A protein surface that mixes leucines and tyrosines with aspartates and arginines poses a chemical problem. A binder has to cover the oily parts while accommodating polar groups that are otherwise content in water. The target here, a cyanobacterial phycobilisome protein, presents such a surface, mostly on helices.

Target sequence: MNTLLDRYIREADGRYLTDSELGMLDTYVSTYSTRMQAYNILQEKSESFILEALKRLSQTDAQTVRQHKDKCIRDMVYVMRAIAVAVLRDDEQAFRDELLLWLQNILSALHKEKQSSRAYQLLQNVVSEEMPGESAKLVNYYLGEFIAALTSGLS

The starting design is a 65-residue minibinder that meets it through its second and third helices.

Starting sequence: MTEEEELQEEAERLEESFDPPEVVEHLRRMLARMRRSNGGSPEIIRVFRRLLGKFIRFIEEMEQQ

Structure prediction before any mutation:
């Protein structure tokens, strides 16, 4: 559940809702079908998307993929599950908060931002090819946020 | 029966016979009514919050699977 939206629902008891609050609620409700479709596709197919992205990465960075394949899969599965939940809940802020904490722990241990960024960019391409357009846009928005955080570090 | 009374009765039915596509459509109808009435009456807001709350719990249960 979107944290700001949840607050508006709790705080609106006994008062009129503003146009802004009504607009946010309408967006949340009207986008449900697309968000559920994206969630369901990722629950079913996210690992296959990851494997295809890694297959493409191995065409230019075969040694890196060979050395780290199992870890890359585990990390990417975690990220895609976090994205699926964020899409379903329509809660970008919770995604950023959880993601930044996770990245801080991972980056301090690994220092592999450049190669990870390319893997996730290839994953965006696979998502664009394999998912319905509206669902793909939602997923790729969050992947873009993750890539941006990964390449900038945790400033 | 007023429009708000009709919206309230249907929301109560949907709480009992919960069907997500119908709930989504009805939540949108209630929002449209509240926009026309400058935020809605306290009664329609209360009924809206109850149905929306049930929908949110449904979403939370889905994500835990």
């Amino acid at each position: 559940m979107n944290t700001l939206l949840d607050r508006y629902i709790r705080e609106a008891d006994g008062r009129y809702l503003t146009d802004s609050e009504l607009g946010m609620l309408d967006t949340y409700v009207s986008t449900y079908s697309t968000r559920m479709q994206a969630y369901n596709i990722l629950q079913e197919k996210s690992e296959s998307f990851i494997l295809e992205a890694l297959k493409r990465l191995s065409q230019t960075d075969a040694q890196t993929v060979r050395q780290h394949k199992d870890k890359c899969i585990r990390d990417m599965v975690y990220v895609m599950r976090a994205i699926a939940v964020a899409v379903l809940r329509d809660d970008e802020q919770a995604f950023r908060d959880e993601l930044l904490l996770w990245l801080q722990n991972i980056l301090s241990a690994l220092h592999k931002e450049k190669q990870s960024s390319r893997a996730y960019q290839l994953l965006q391409n696979v998502v664009s090819e394999e998912m319905p357009g509206e669902s793909a846009k939602l997923v790729n928005y969050y992947l873009g946020e993750f890539i941006a955080a990964l390449t900038s570090g945790l400033s | 029966m007023t429009e708000e009374e009709e919206l309230q009765e249907e929301a109560e039915r949907l709480e009992e016979s919960f069907d997500p596509p119908e709930v989504v459509e009805h939540l949108r109808r209630m929002l449209a009514r509240m926009r026309r009435s400058n935020g809605g009456s306290p009664e329609i807001i209360r009924v809206f919050r109850r149905l929306l709350g049930k929908f949110i719990r449904f979403i939370e249960e889905m994500e835990q699977q």

All structures here are models, and every effect on binding is a computed prediction rather than a measurement. Each round alters the parent sequence, meaning the best design so far, and numbered positions always belong to the binder.

Round 1 changes F to Y at position 48, in the third helix, where the phenylalanine rests against the target's L25. The variant scores below the parent sequence and is set aside. Tyrosine still reaches L25, but its hydroxyl finds no hydrogen bond on the target, and a polar group is probably costly in this oily spot.

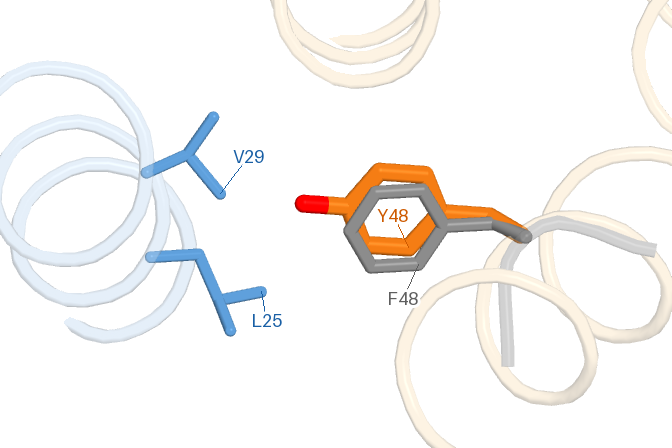
F to Y at position 48 near the target's L25 and V29, with the old side chain gray, the new one orange and target residues blue. Throughout, dashed lines are the polar contacts of just the one model drawn; the text follows the consensus of the predictions, so the two can differ.

Round 2 tries I to V at position 56, further along that helix, where isoleucine touches the target's M1. This design scores above the parent sequence and replaces it. Valine keeps M1 and adds the target's L5, I9 and Y28. Since a smaller side chain reaches more neighbors, losing a carbon may let the helix settle closer.

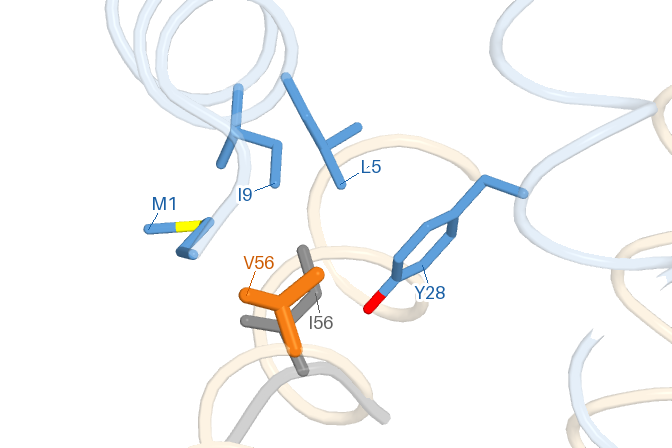
I to V at position 56, with the target's M1, L5, I9 and Y28.

With V56 in place, round 3 returns to F to Y at position 48, whose ring still lies on the target's L25. The result scores far below the parent sequence. Tyrosine holds L25, but the binder's R35 loses a salt bridge to the target's D26, and its R49 loses a hydrogen bond to the backbone of the target's I9. Accommodating the hydroxyl seems to disturb nearby contacts.

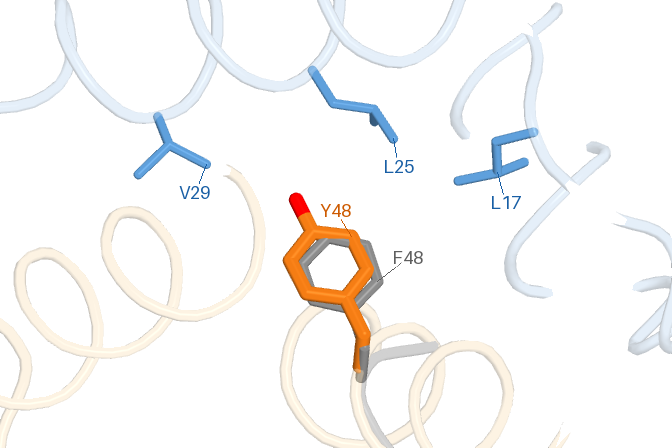
F to Y at position 48, beside the target's L17, L25 and V29.

In round 4 the substitution is F to Q at position 55, a third-helix residue nestled against the target's Y28 and Y32. It scores far below the parent sequence. Glutamine makes a hydrogen bond to Y32 but gives up the packing on both tyrosines, and that bond is apparently a poor trade for a broad aromatic face.

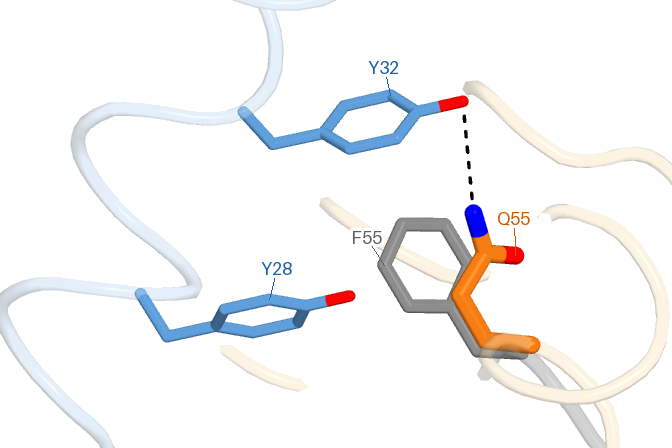
F to Q at position 55, with the target's Y28 and Y32.

Round 5 makes F to Y at position 58, where the ring only grazes the target's Y32. The two designs score about level, so the parent sequence stays. Tyrosine grazes Y32 just as lightly, which suggests that a hydroxyl matters little at the fringe of the interface.

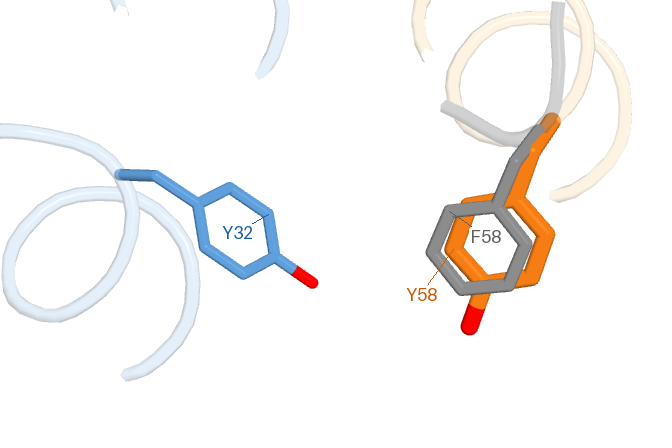
F to Y at position 58, near the target's Y32.

Round 6 introduces I to Y at position 45, early in the third helix, where isoleucine leans on Y16 in a target loop. The variant scores above the parent sequence and is carried forward. Tyrosine packs against both Y16 and L17 and forms a backbone-mediated hydrogen bond with the target's Y8. Elsewhere, the binder's R35 swaps the target's D26 for D19, and its E60 pairs with the target's R10. The larger ring probably helps by covering more of the loop.

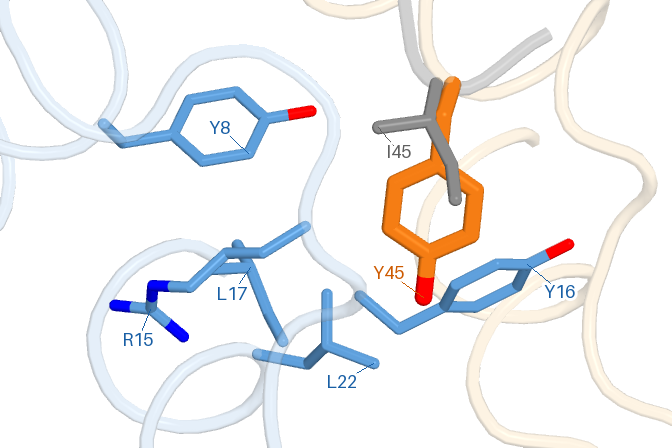
I to Y at position 45, among the target's Y8, R15, Y16, L17 and L22.

Round 7 moves to the second helix with M to V at position 34, where methionine lies against the target's L22. It scores roughly even with the parent sequence and is not kept. Valine only brushes L22, but the binder's F48 now reaches that leucine. Other contacts come and go, and the gains may simply balance the losses.

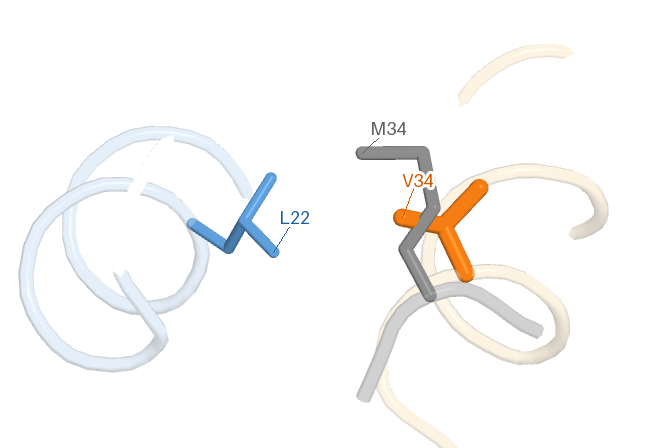
M to V at position 34, next to the target's L22.

Round 8 replaces the same L22-facing methionine, with M to H at position 34. This version scores below the parent sequence. Histidine touches the target's Y16 as well as L22, while the binder's L27 and R28 lose contacts. Valine caused those same losses without penalty, so a likelier cause is the polar ring beside a leucine.

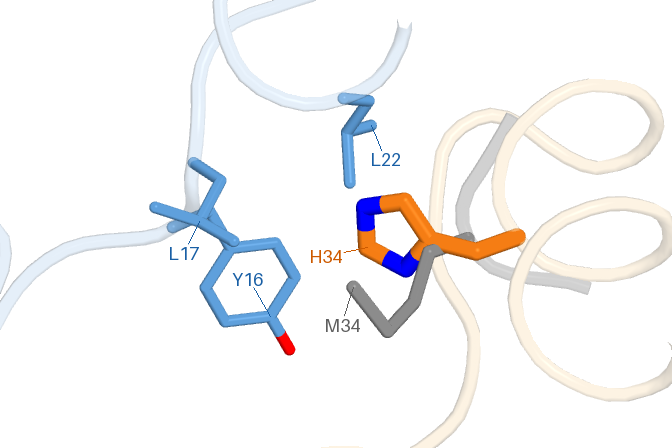
M to H at position 34, with the target's Y16, L17 and L22.

Round 9 tests F to K at position 55, the ring that packs on the target's Y28 and Y32. The design scores far below the parent sequence, and the model cannot place it on the target with confidence, so no new contacts can be read. Taken with glutamine, lysine suggests that this site resists polar side chains in place of its ring.

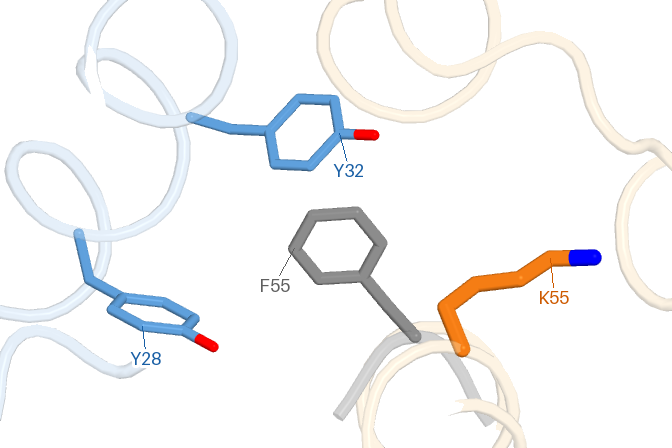
F to K at position 55, overlaid on the earlier design's pose, with the target's Y28 and Y32.

Round 10 makes R to K at position 35, where the second-helix arginine pairs with the target's D19 and lies along L22. Lysine scores below the parent sequence. It keeps L22 but pairs with the target's D26 instead, and the binder's E60 loses its salt bridge to the target's R10. Arginine's longer reach and broader charged head may suit a site with aspartates on either side.

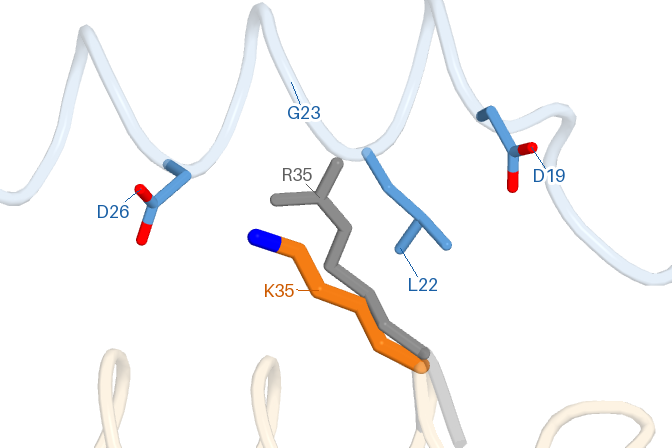
R to K at position 35, with the target's D19, L22, G23 and D26.

Round 11 combines V to R at position 24, in the second helix, with I to T at position 59, in the third. The valine touches the target's V29 and Y32, and the isoleucine its Y32 and L88. Together they score far below the parent sequence. Arginine leaves V29, stays on Y32 and hydrogen bonds to the target's S33, while threonine keeps the isoleucine's partners. The binder shifts, and its R35 and E60 lose salt bridges. Added polarity around Y32 is a plausible cause, though neither substitution can be blamed alone.

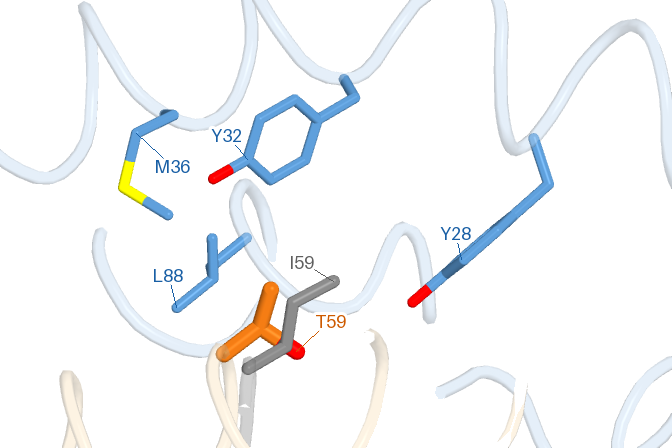
I to T at position 59, with the target's Y28, Y32, M36 and L88.

Round 12 pairs F to L at position 48 with R to T at position 49. In the parent sequence, F48 packs on the target's Y8 and L25, while R49 lies against Y8 and hydrogen bonds to its backbone. The pair scores far below the parent sequence. Leucine merely skims the target's L17, and threonine its I9 and A12. Shortening both neighbors probably leaves this patch underfilled, although their shares cannot be separated.

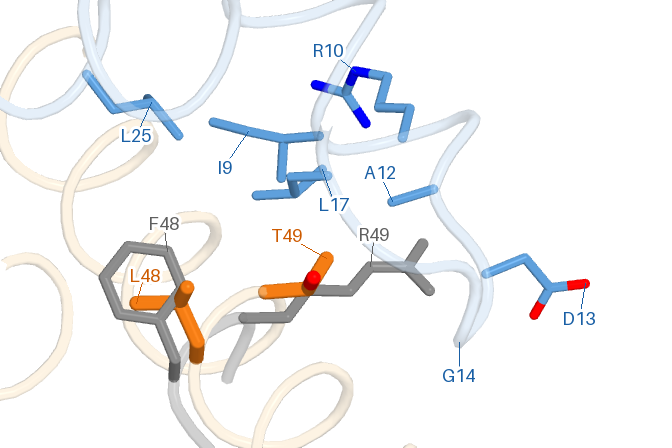
F to L at position 48 and R to T at position 49, with target residues including I9, A12, L17 and L25.

Round 13 changes only R to F at position 49, replacing the arginine that packs on and bonds to the target's Y8. It scores on a par with the parent sequence, which is retained. Phenylalanine spreads over the target's Y8, I9, A12, L17 and L25, but the hydrogen bond disappears, and the binder's F48, L52 and V56 each lose packing. The ring seems to take over surface that its neighbors already covered.

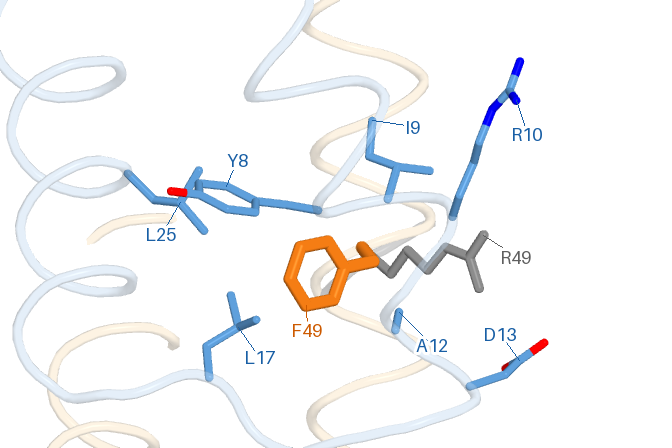
R to F at position 49, with target residues including Y8, I9, A12, L17 and L25.

Round 14 joins R to I at position 28, in the second helix, with E to A at position 63, near the end of the third. The arginine pairs with the target's D26 and packs on V29 and S30, while the glutamate pairs with and lies against its R89. The combination scores above the parent sequence, and both substitutions are carried forward. Both salt bridges go, but the packing remains. The binder's R35 picks up the target's D26, its L52 reaches L25, and its E60 leaves R10 for R89. Exposed salt bridges may be dispensable when neighbors can step in, though neither substitution earns the credit alone.

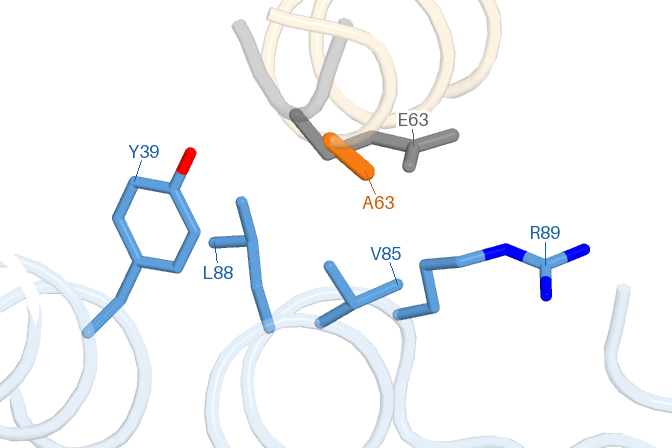
E to A at position 63, with the target's Y39, V85, L88 and R89.

Round 15 applies M to D at position 34, where methionine still rests on the target's L22. The variant scores far below the parent sequence. Aspartate makes no lasting contact with the target, and the binder's R35 slips off L22 too. A short, negative side chain is probably ill suited to a leucine flanked by aspartates, in keeping with valine being tolerated and histidine less so.

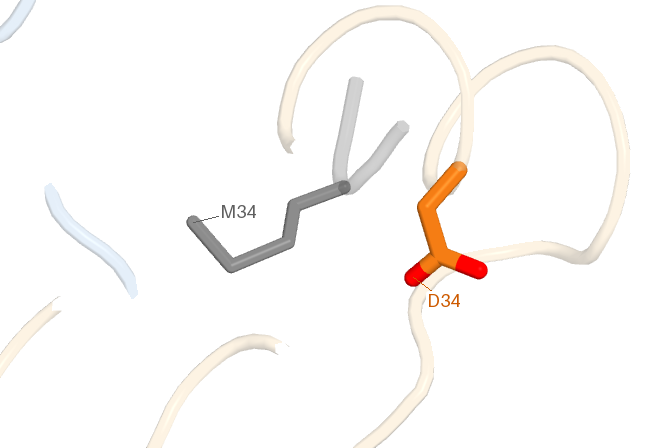
M to D at position 34, with the old binder overlaid on the new pose and no target residue close enough to draw.

Round 16 tries I to F at position 59, which sits against the target's Y32 and L88. It scores far below the parent sequence. Phenylalanine retains both and adds the target's M36, yet the binder's F58, R49 and R35 all lose contacts. The ring may be too bulky, prying the interface apart elsewhere.

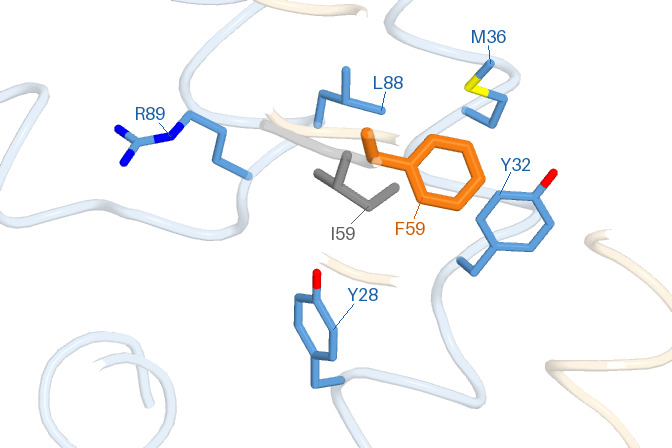
I to F at position 59, with the target's Y28, Y32, M36, L88 and R89.

The best design overall is the one from round 14, carrying I28, Y45, V56 and A63. It scores far above the starting design, and its interface is predicted with confidence.

Final sequence: MTEEEELQEEAERLEESFDPPEVVEHLIRMLARMRRSNGGSPEIYRVFRRLLGKFVRFIEEMAQQ

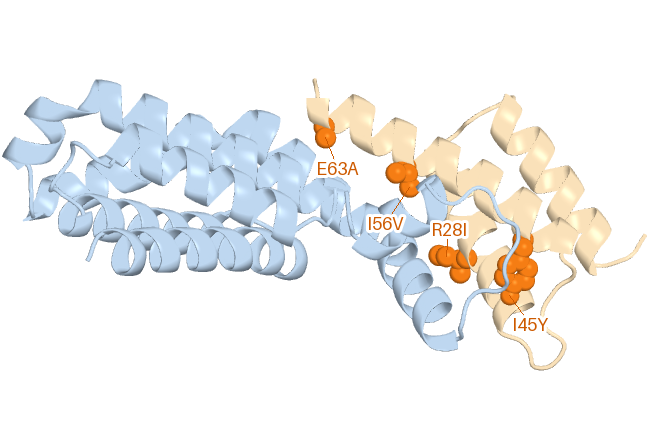
The final complex, with the target pale blue, the binder pale orange and side chains that differ from the start as orange spheres.

For this target, the predictions favor a closely fitted nonpolar core. They favor phenylalanine at position 48 against the target's Y8 and L25, phenylalanine at 55 against Y28 and Y32, and tyrosine at 45 over Y16 and L17. Size matters nearby, with valine preferred to isoleucine at 56, and isoleucine to phenylalanine at 59. Position 34 does best with a nonpolar side chain by the target's L22, and 35 with an arginine that can reach D19 and D26. Positions 49 and 58 allow some latitude, and isoleucine at 28 with alanine at 63 is favored as a pair over the original charges. The models argue against a hydroxyl at 48, polar or charged groups at 34 and 55, extra bulk at 59, shortening 48 and 49 together, and making 24 and 59 polar together.